Side-chain swaps in a minibinder against RusA

The binder covered a helical face and the neighbouring loops of the crossover junction endodeoxyribonuclease RusA, a surface of prolines, leucines and a tyrosine bordered by charged side chains. All structures were computed, so every effect on binding below is a prediction, not a measurement.

Target sequence: MTNVNLDLPFPPSGNHMYKHTRQGHHYLTPLAREYYNLVATKVRMQCGVLELATPLEVICTLFPPDKRRRDLDNAWKVIGDSLTKSSFWLDDKWIRKLTLQWGEVQTPAMARLFIGNYVEKETTL

Starting binder, 64 residues: GLETVIAMRKFLSDQATVAWAGYMKKLEENGNYEDKAAAEAYKAKVKELEDFDAKLAKIQALLQ

Predicted complex (target, then binder):
């Protein structure tokens, strides 16, 4: 597999992804569905359907719209789930190394992913 | 040609991404209340992209 570069829309915050019912169930909001559809379009354009199922390294850089404090791992959860729904990989459990980082404030805000094969280090006895 | 189609799809997809970023920024600025103009701008760009893709699929089916 050659390395893959993806530019994705900046993810909505986690509080916009799910609603809860009075019975305690959770379901996707319309906004979450829109984000997933937009990601699916970007994946189809750049990669087609890959269904990656080999060890991976992922570097995810988030370029935020302003300096407001945001949670990196919540943003990653949205992105990772969207890539799984887009059949970019079969399961995100194939990720052996994940680097999450903030980039510079940018207009428009976005996420940039670099995905490559993860090479296992030699086992030390 | 094919290069022009690829460039136009990318342009429309990039425009939808820009509109999405604006819609999300307004949502955060407005304390999680939707800005209708920003939402409509986003939806219009998505529709342009979807309409383009539907035309391409129709053309591809006719050429088979």
């Amino acid at each position: 597999m050659t390395n893959v570069n993806l530019d994705l829309p900046f993810p909505p915050s986690g509080n916009h992804m799910y609603k809860h019912t009075r019975q305690g169930h959770h379901y996707l909001t319309p906004l979450a569905r829109e984000y997933y559809n937009l990601v699916a379009t970007k994946v189809r354009m750049q990669c087609g359907v890959l269904e990656l199922a080999t060890p991976l390294e992922v570097i995810c850089t988030l370029f935020p719209p302003d300096k407001r404090r945001r949670d990196l791992d919540n943003a990653w959860k949205v992105i990772g789930d969207s890539l799984t729904k887009s059949s970019f990989w079969l399961d995100d459990k194939w990720i052996r190394k994940l680097t999450l980082q903030w980039g510079e404030v940018q207009t428009p805000a976005m996420a940039r992913l670099f995905i490559g094969n993860y090479v296992e280090k030699e086992t030390t006895l | 040609g094919l290069e022009t189609v690829i460039a136009m799809r990318k342009f429309l997809s990039d425009q939808a991404t820009v509109a999405w970023a604006g819609y999300m920024k307004k949502l955060e600025e407005n304390g999680n209340y939707e800005d209708k103009a920003a939402a409509e701008a986003y939806k219009a760009k998505v529709k342009e992209l979807e309409d383009f893709d539907a035309k391409l699929a129709k053309i591809q089916a006719l050429l088979q």

At the start, W20 on the binder's first helix lay among target P9, P12, L31, Y35 and L38 and hydrogen-bonded to the backbone of F10. On the second helix, binder Y42 and L49 met target E34 and T41, respectively.

1. If edited by E29D+Y42R, the binder was predicted to bind far less strongly. Binder Y42 had rested against target E34 and hydrogen-bonded to it, while E29, on the first helix, only grazed target R68. No reliable pose emerged, although arginine might have paired with the glutamate. The starting design remained the incumbent.

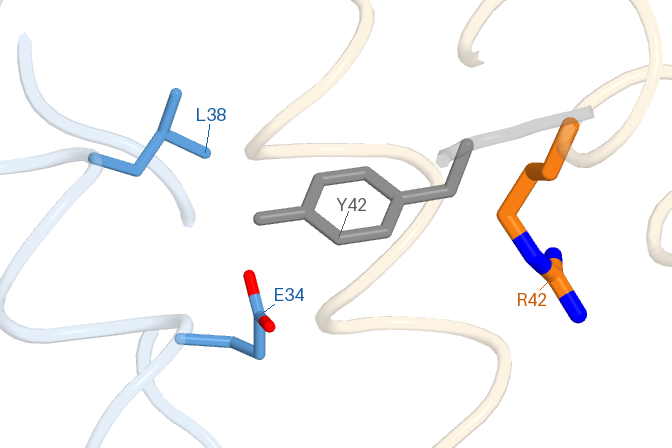
Y42R laid onto the earlier pose, with the old side chain gray, the new one orange, and target E34 and L38 blue. Dashes in these pictures mark polar contacts in a single prediction; a bond that most other predictions lack is treated as absent in the text.

2. Next came A21E, which badly hurt predicted binding. Binder A21, on the first helix, had sat against target P108, and the glutamate version could not be placed with confidence. A site suited to a methyl group probably had little room for a longer, charged side chain.

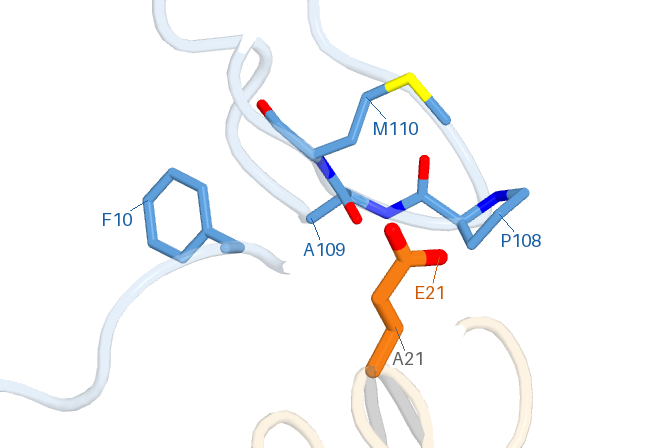
A21E laid onto the earlier pose, with target F10, P108, A109 and M110.

3. Predicted binding after D53E was stronger. On the second helix, binder D53 had just brushed target R44; E53 brushed both R44 and T41, and binder Y42 gained contact with target L38. The extra methylene may have helped the acid approach the arginine, though such light contacts explained little. This design became the incumbent.

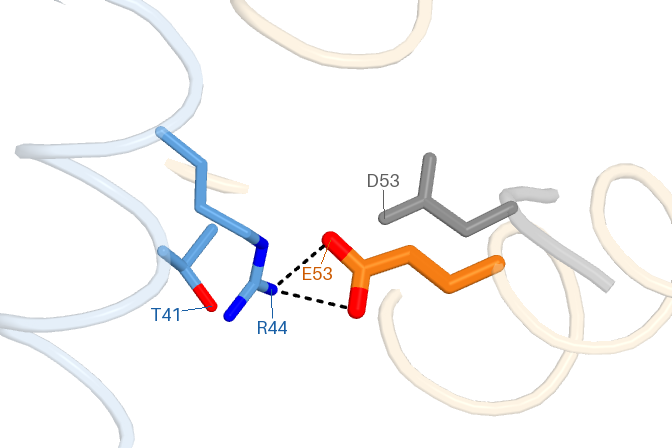
D53E with target T41 and R44.

4. The binder was changed by T17Y+M24W, and a large predicted impairment followed. On the first helix, T17 had touched target P9, and M24 had lain across target P12 and L31. With both enlarged, no dependable pose was found. Crowding was plausible, but could not be pinned on either swap.

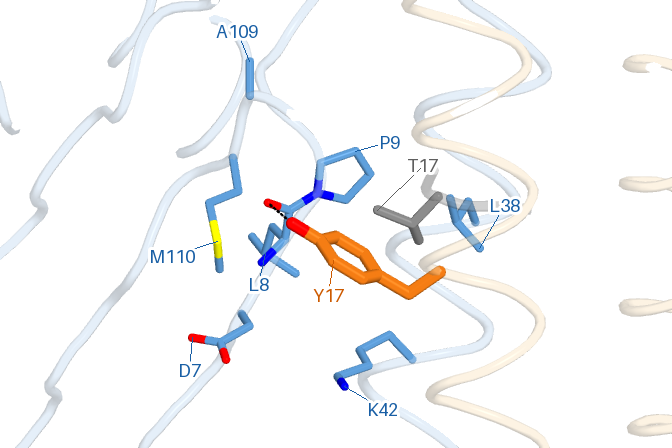
T17Y with target D7, L8, P9, L38, K42, A109 and M110.

5. If given E28T+E53K, the binder was expected to bind far more weakly. Binder E28, late in the first helix, had formed a salt bridge with target R70 and a backbone hydrogen bond with R68, despite the nearby acid D66. The design had no trustworthy pose. Threonine removed the charge facing those arginines, and lysine put a positive charge where E53 had approached target R44; either could have hurt.

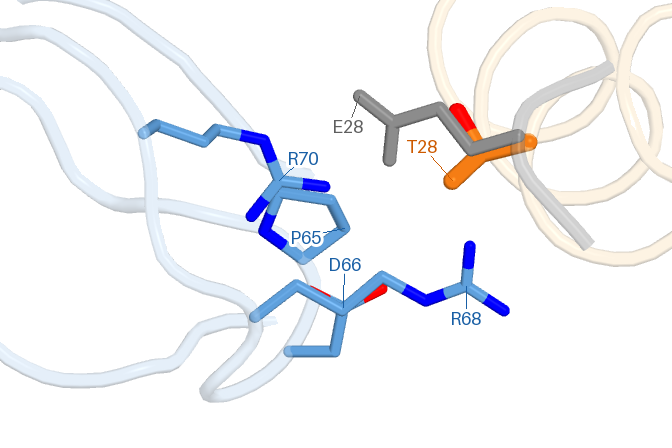
E28T with target P65, D66, R68 and R70.

6. The next pair was D14E+A21R, which greatly harmed modelled binding. Binder D14, on the first helix, had formed a salt bridge with target K42, and A21 had met target P108. The new contacts could not be established. D14E kept its charge, so bulk at position 21 seemed the likelier cause, in line with design 2.

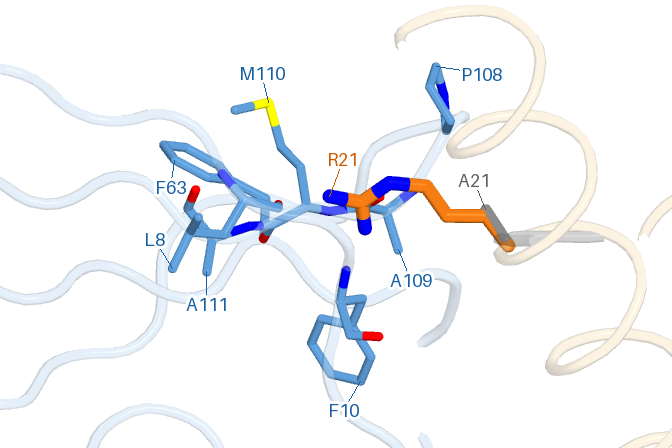
A21R laid onto the earlier pose, with target L8, F10, F63, P108, A109, M110 and A111.

7. Computed binding after E34D+A39M was far stronger. Neither binder position had held a steady contact before. Now D34, in the loop between the helices, formed a salt bridge with target K19, and M39, on the second helix, lay against target P30 and E34.

Elsewhere, binder R9 was no longer close to the like charge of target R44, though binder D14 lost its bridge to target K42. The pair appeared to widen the interface, with neither swap separable from the other. Both entered the incumbent.

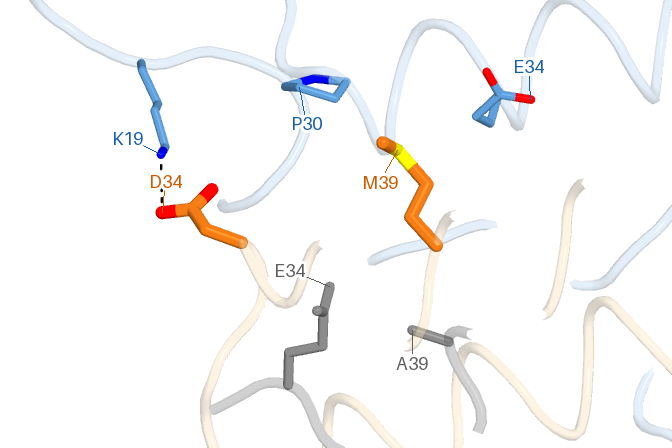
Binder swaps A39M and E34D with target K19, P30 and E34.

8. The binder was altered by W20E+Y42E, and the predicted result was a severe loss. Binder W20 had filled the proline and leucine patch and bonded to the target F10 backbone. E20 kept only L38 from that patch and formed a salt bridge with target K42. Binder Y42 had lightly touched target E34 and L38, whereas E42 held no lasting contact.

The pose shifted, and binder S13 and T17 lost their hydrogen bonds to target K42. The new charge pair apparently could not replace the buried ring, and target E34 may also have repelled E42.

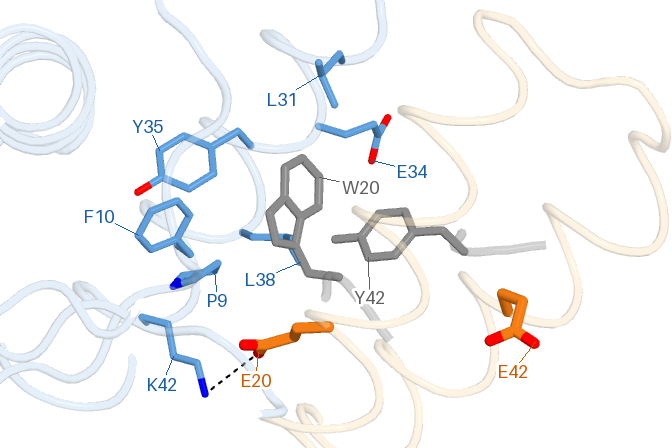
W20E+Y42E with target P9, F10, L31, E34, Y35, L38 and K42.

9. If edited by M39F, the binder was predicted to hold the target far less tightly. Methionine had reached target P30 and E34, but phenylalanine met only E34. In the binder loop, Y33 left target H16 and D34 lost its bridge to target K19. New hydrogen bonds from binder N32 to target H16 and binder Y42 to target E34 did not compensate. The rigid ring probably fitted less well than the flexible chain and disturbed the loop.

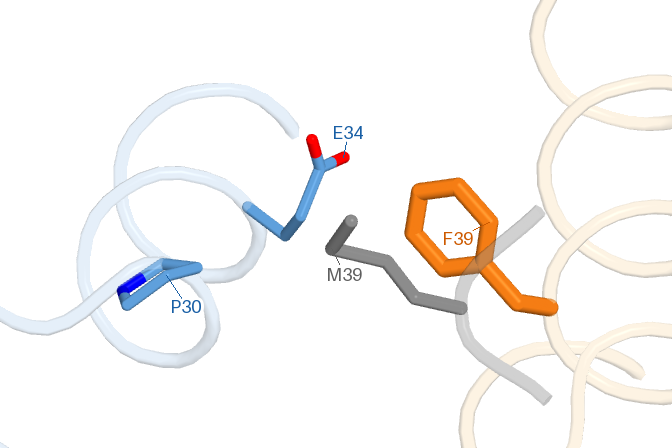
M39F with target P30 and E34.

10. Then came A16W+Y33N, which hurt predicted binding. Binder A16, on the first helix, had scarcely reached target L38, while W16 covered L38, T41 and M45. In the loop, N33 kept the tyrosine's contact with target H16 and added a hydrogen bond. These richer contacts did not explain the decline.

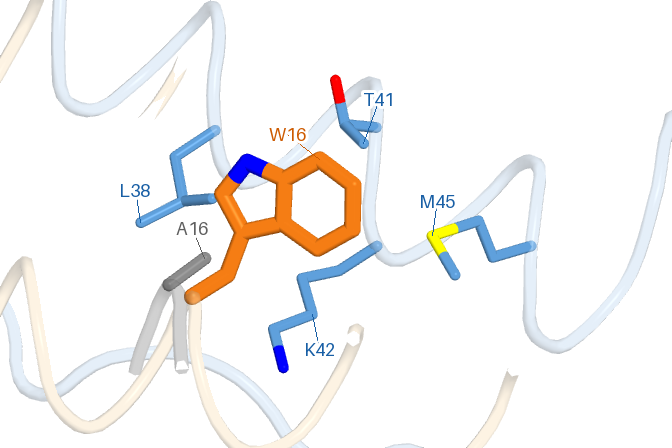
A16W with target L38, T41, K42 and M45.

11. Modelled binding after D34T+L49R was weaker. Binder T34 lost the aspartate's salt bridge to target K19. On the second helix, L49 had touched target T41 and M45, but R49 retained only M45, and the binder adopted a different pose. Either the lost charge pair or the lost nonpolar packing could have been responsible.

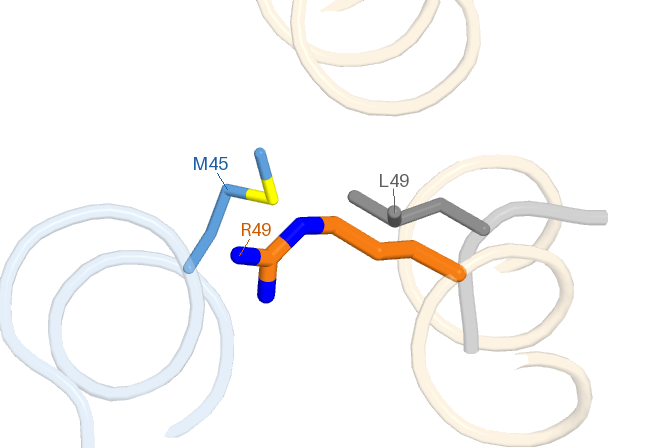
L49R with target M45, the old binder laid onto the new pose.

12. The binder was changed by E28D, and a predicted impairment followed. In the incumbent, E28 bridged to target R68 and R70. D28 kept only the R68 bridge and remained near the acidic target D66, while binder D34 lost its pairing with target K19. Aspartate was probably too short to serve both arginines.

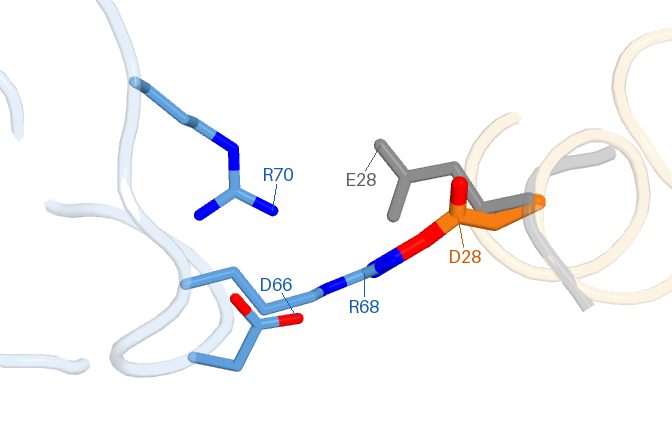
E28D with target D66, R68 and R70.

13. If given A16L+K26Y, the binder was expected to bind more strongly. Where alanine had only grazed target L38, L16 settled against L38, K42 and M45. Binder position 26, also on the first helix, made no steady contact before or after. Binder E50 gained contact with target T41, although binder D14 came near the like charge of target D7.

Leucine filling a gap was the simplest reading, but it was not tested alone. Both swaps were carried into the incumbent.

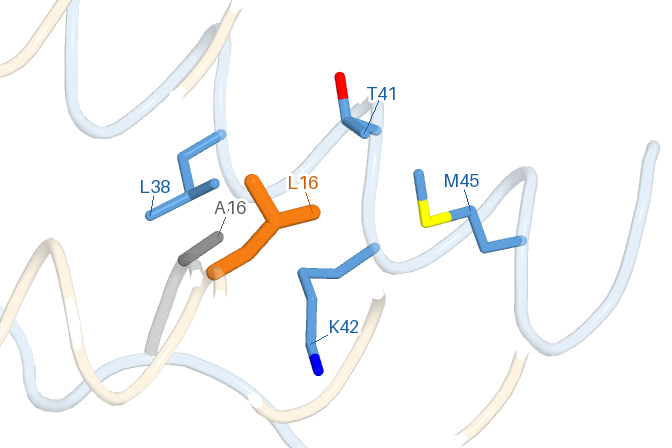
A16L with target L38, T41, K42 and M45.

14. The next swap, T17F, weakened computed binding. Binder T17 had hydrogen-bonded to target K42 and touched P108. F17 spread over target D7, L8, P9, K42, P108 and M110 but had no hydroxyl to offer. Target K42 also lost its backbone hydrogen bond with binder S13 and its contact with binder L16. The arrangement around that lysine seemed to matter more than added surface.

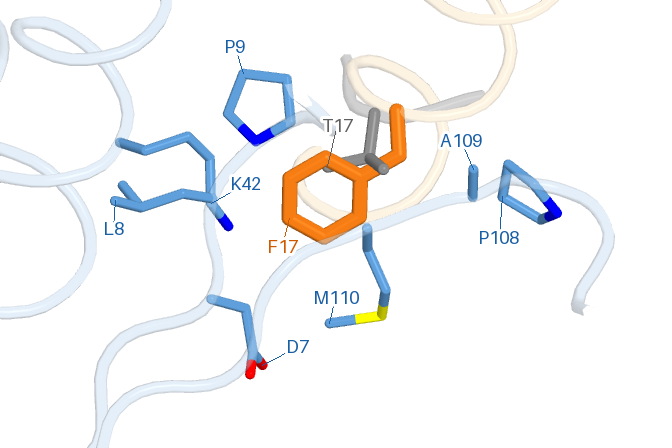
T17F with target D7, L8, P9, K42, P108, A109 and M110.

15. Predicted binding after D14S+Y42E was far weaker. Binder D14 had been near target D7, and Y42 had skimmed target E34 and L38. No convincing pose remained. Serine should have eased the repulsion from D7, so suspicion fell on the new acid beside target E34, though the swaps were not separated.

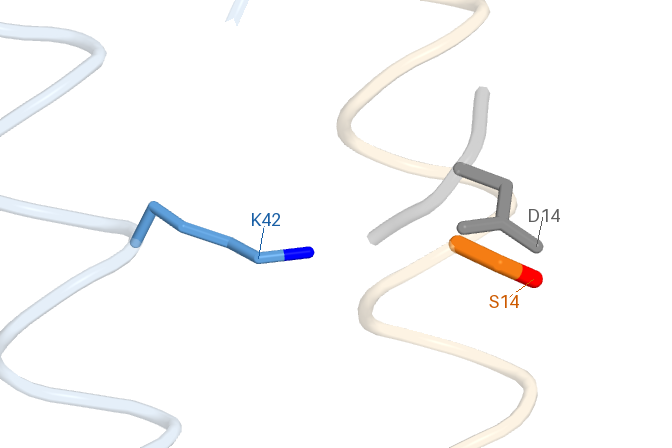
D14S with target K42.

16. The binder was changed by K43R+E50D, both on the second helix, with about no net effect on predicted binding. R43 kept the lysine's packing and salt bridge with target E34. Binder E50 had touched and hydrogen-bonded to target T41; D50 instead paired with target R44, which lost its bridge to binder E53. The exchanges appeared to cancel, and the incumbent stayed.

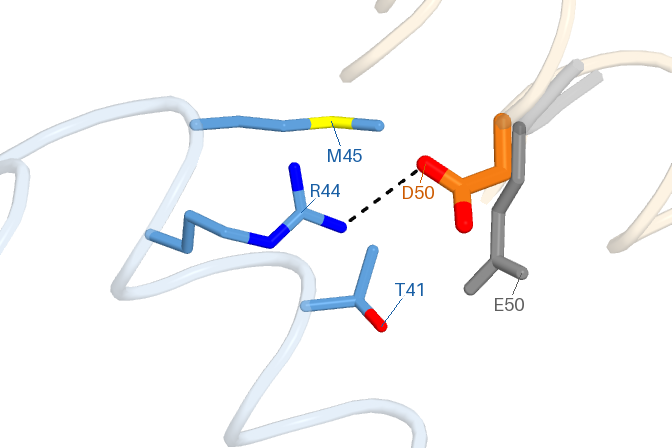
E50D with target T41, R44 and M45.

The best overall was design 13, which carried A16L+K26Y+E34D+A39M+D53E. It had a confidently modelled interface and was predicted to bind far more strongly than the start.

Final binder: GLETVIAMRKFLSDQLTVAWAGYMKYLEENGNYDDKAAMEAYKAKVKELEDFEAKLAKIQALLQ

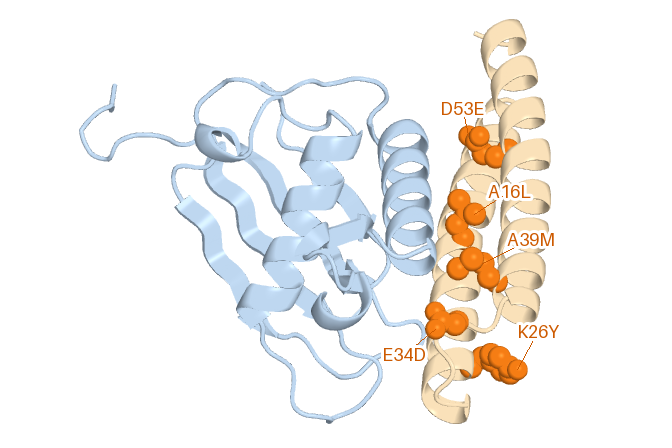
The final complex, with the target pale blue, the binder pale orange, and side chains that differ from the start as orange spheres.

Against this target, the predictions favored a first helix built around binder W20, lying in the proline and leucine patch and bonded to the target F10 backbone, with binder Y23 and M24 alongside. They favored a small A21 against target P108, hydroxyls at binder S13 and T17 for target K42, and probably leucine at binder position 16 for target L38 and M45.

Around that core, they favored a flexible binder M39 over target P30 and E34, and complementary charges: binder D34 with target K19, binder K43 or R43 with target E34, and binder E53 with target R44. Glutamate was preferred to aspartate at binder position 28, although its salt bridges were absent from the final model.

The predictions disfavored long, charged residues at binder position 21 and aromatic rings at 17 or 39. Every design that replaced binder W20 or Y42 with a charged residue also fared far worse, though each carried a second swap.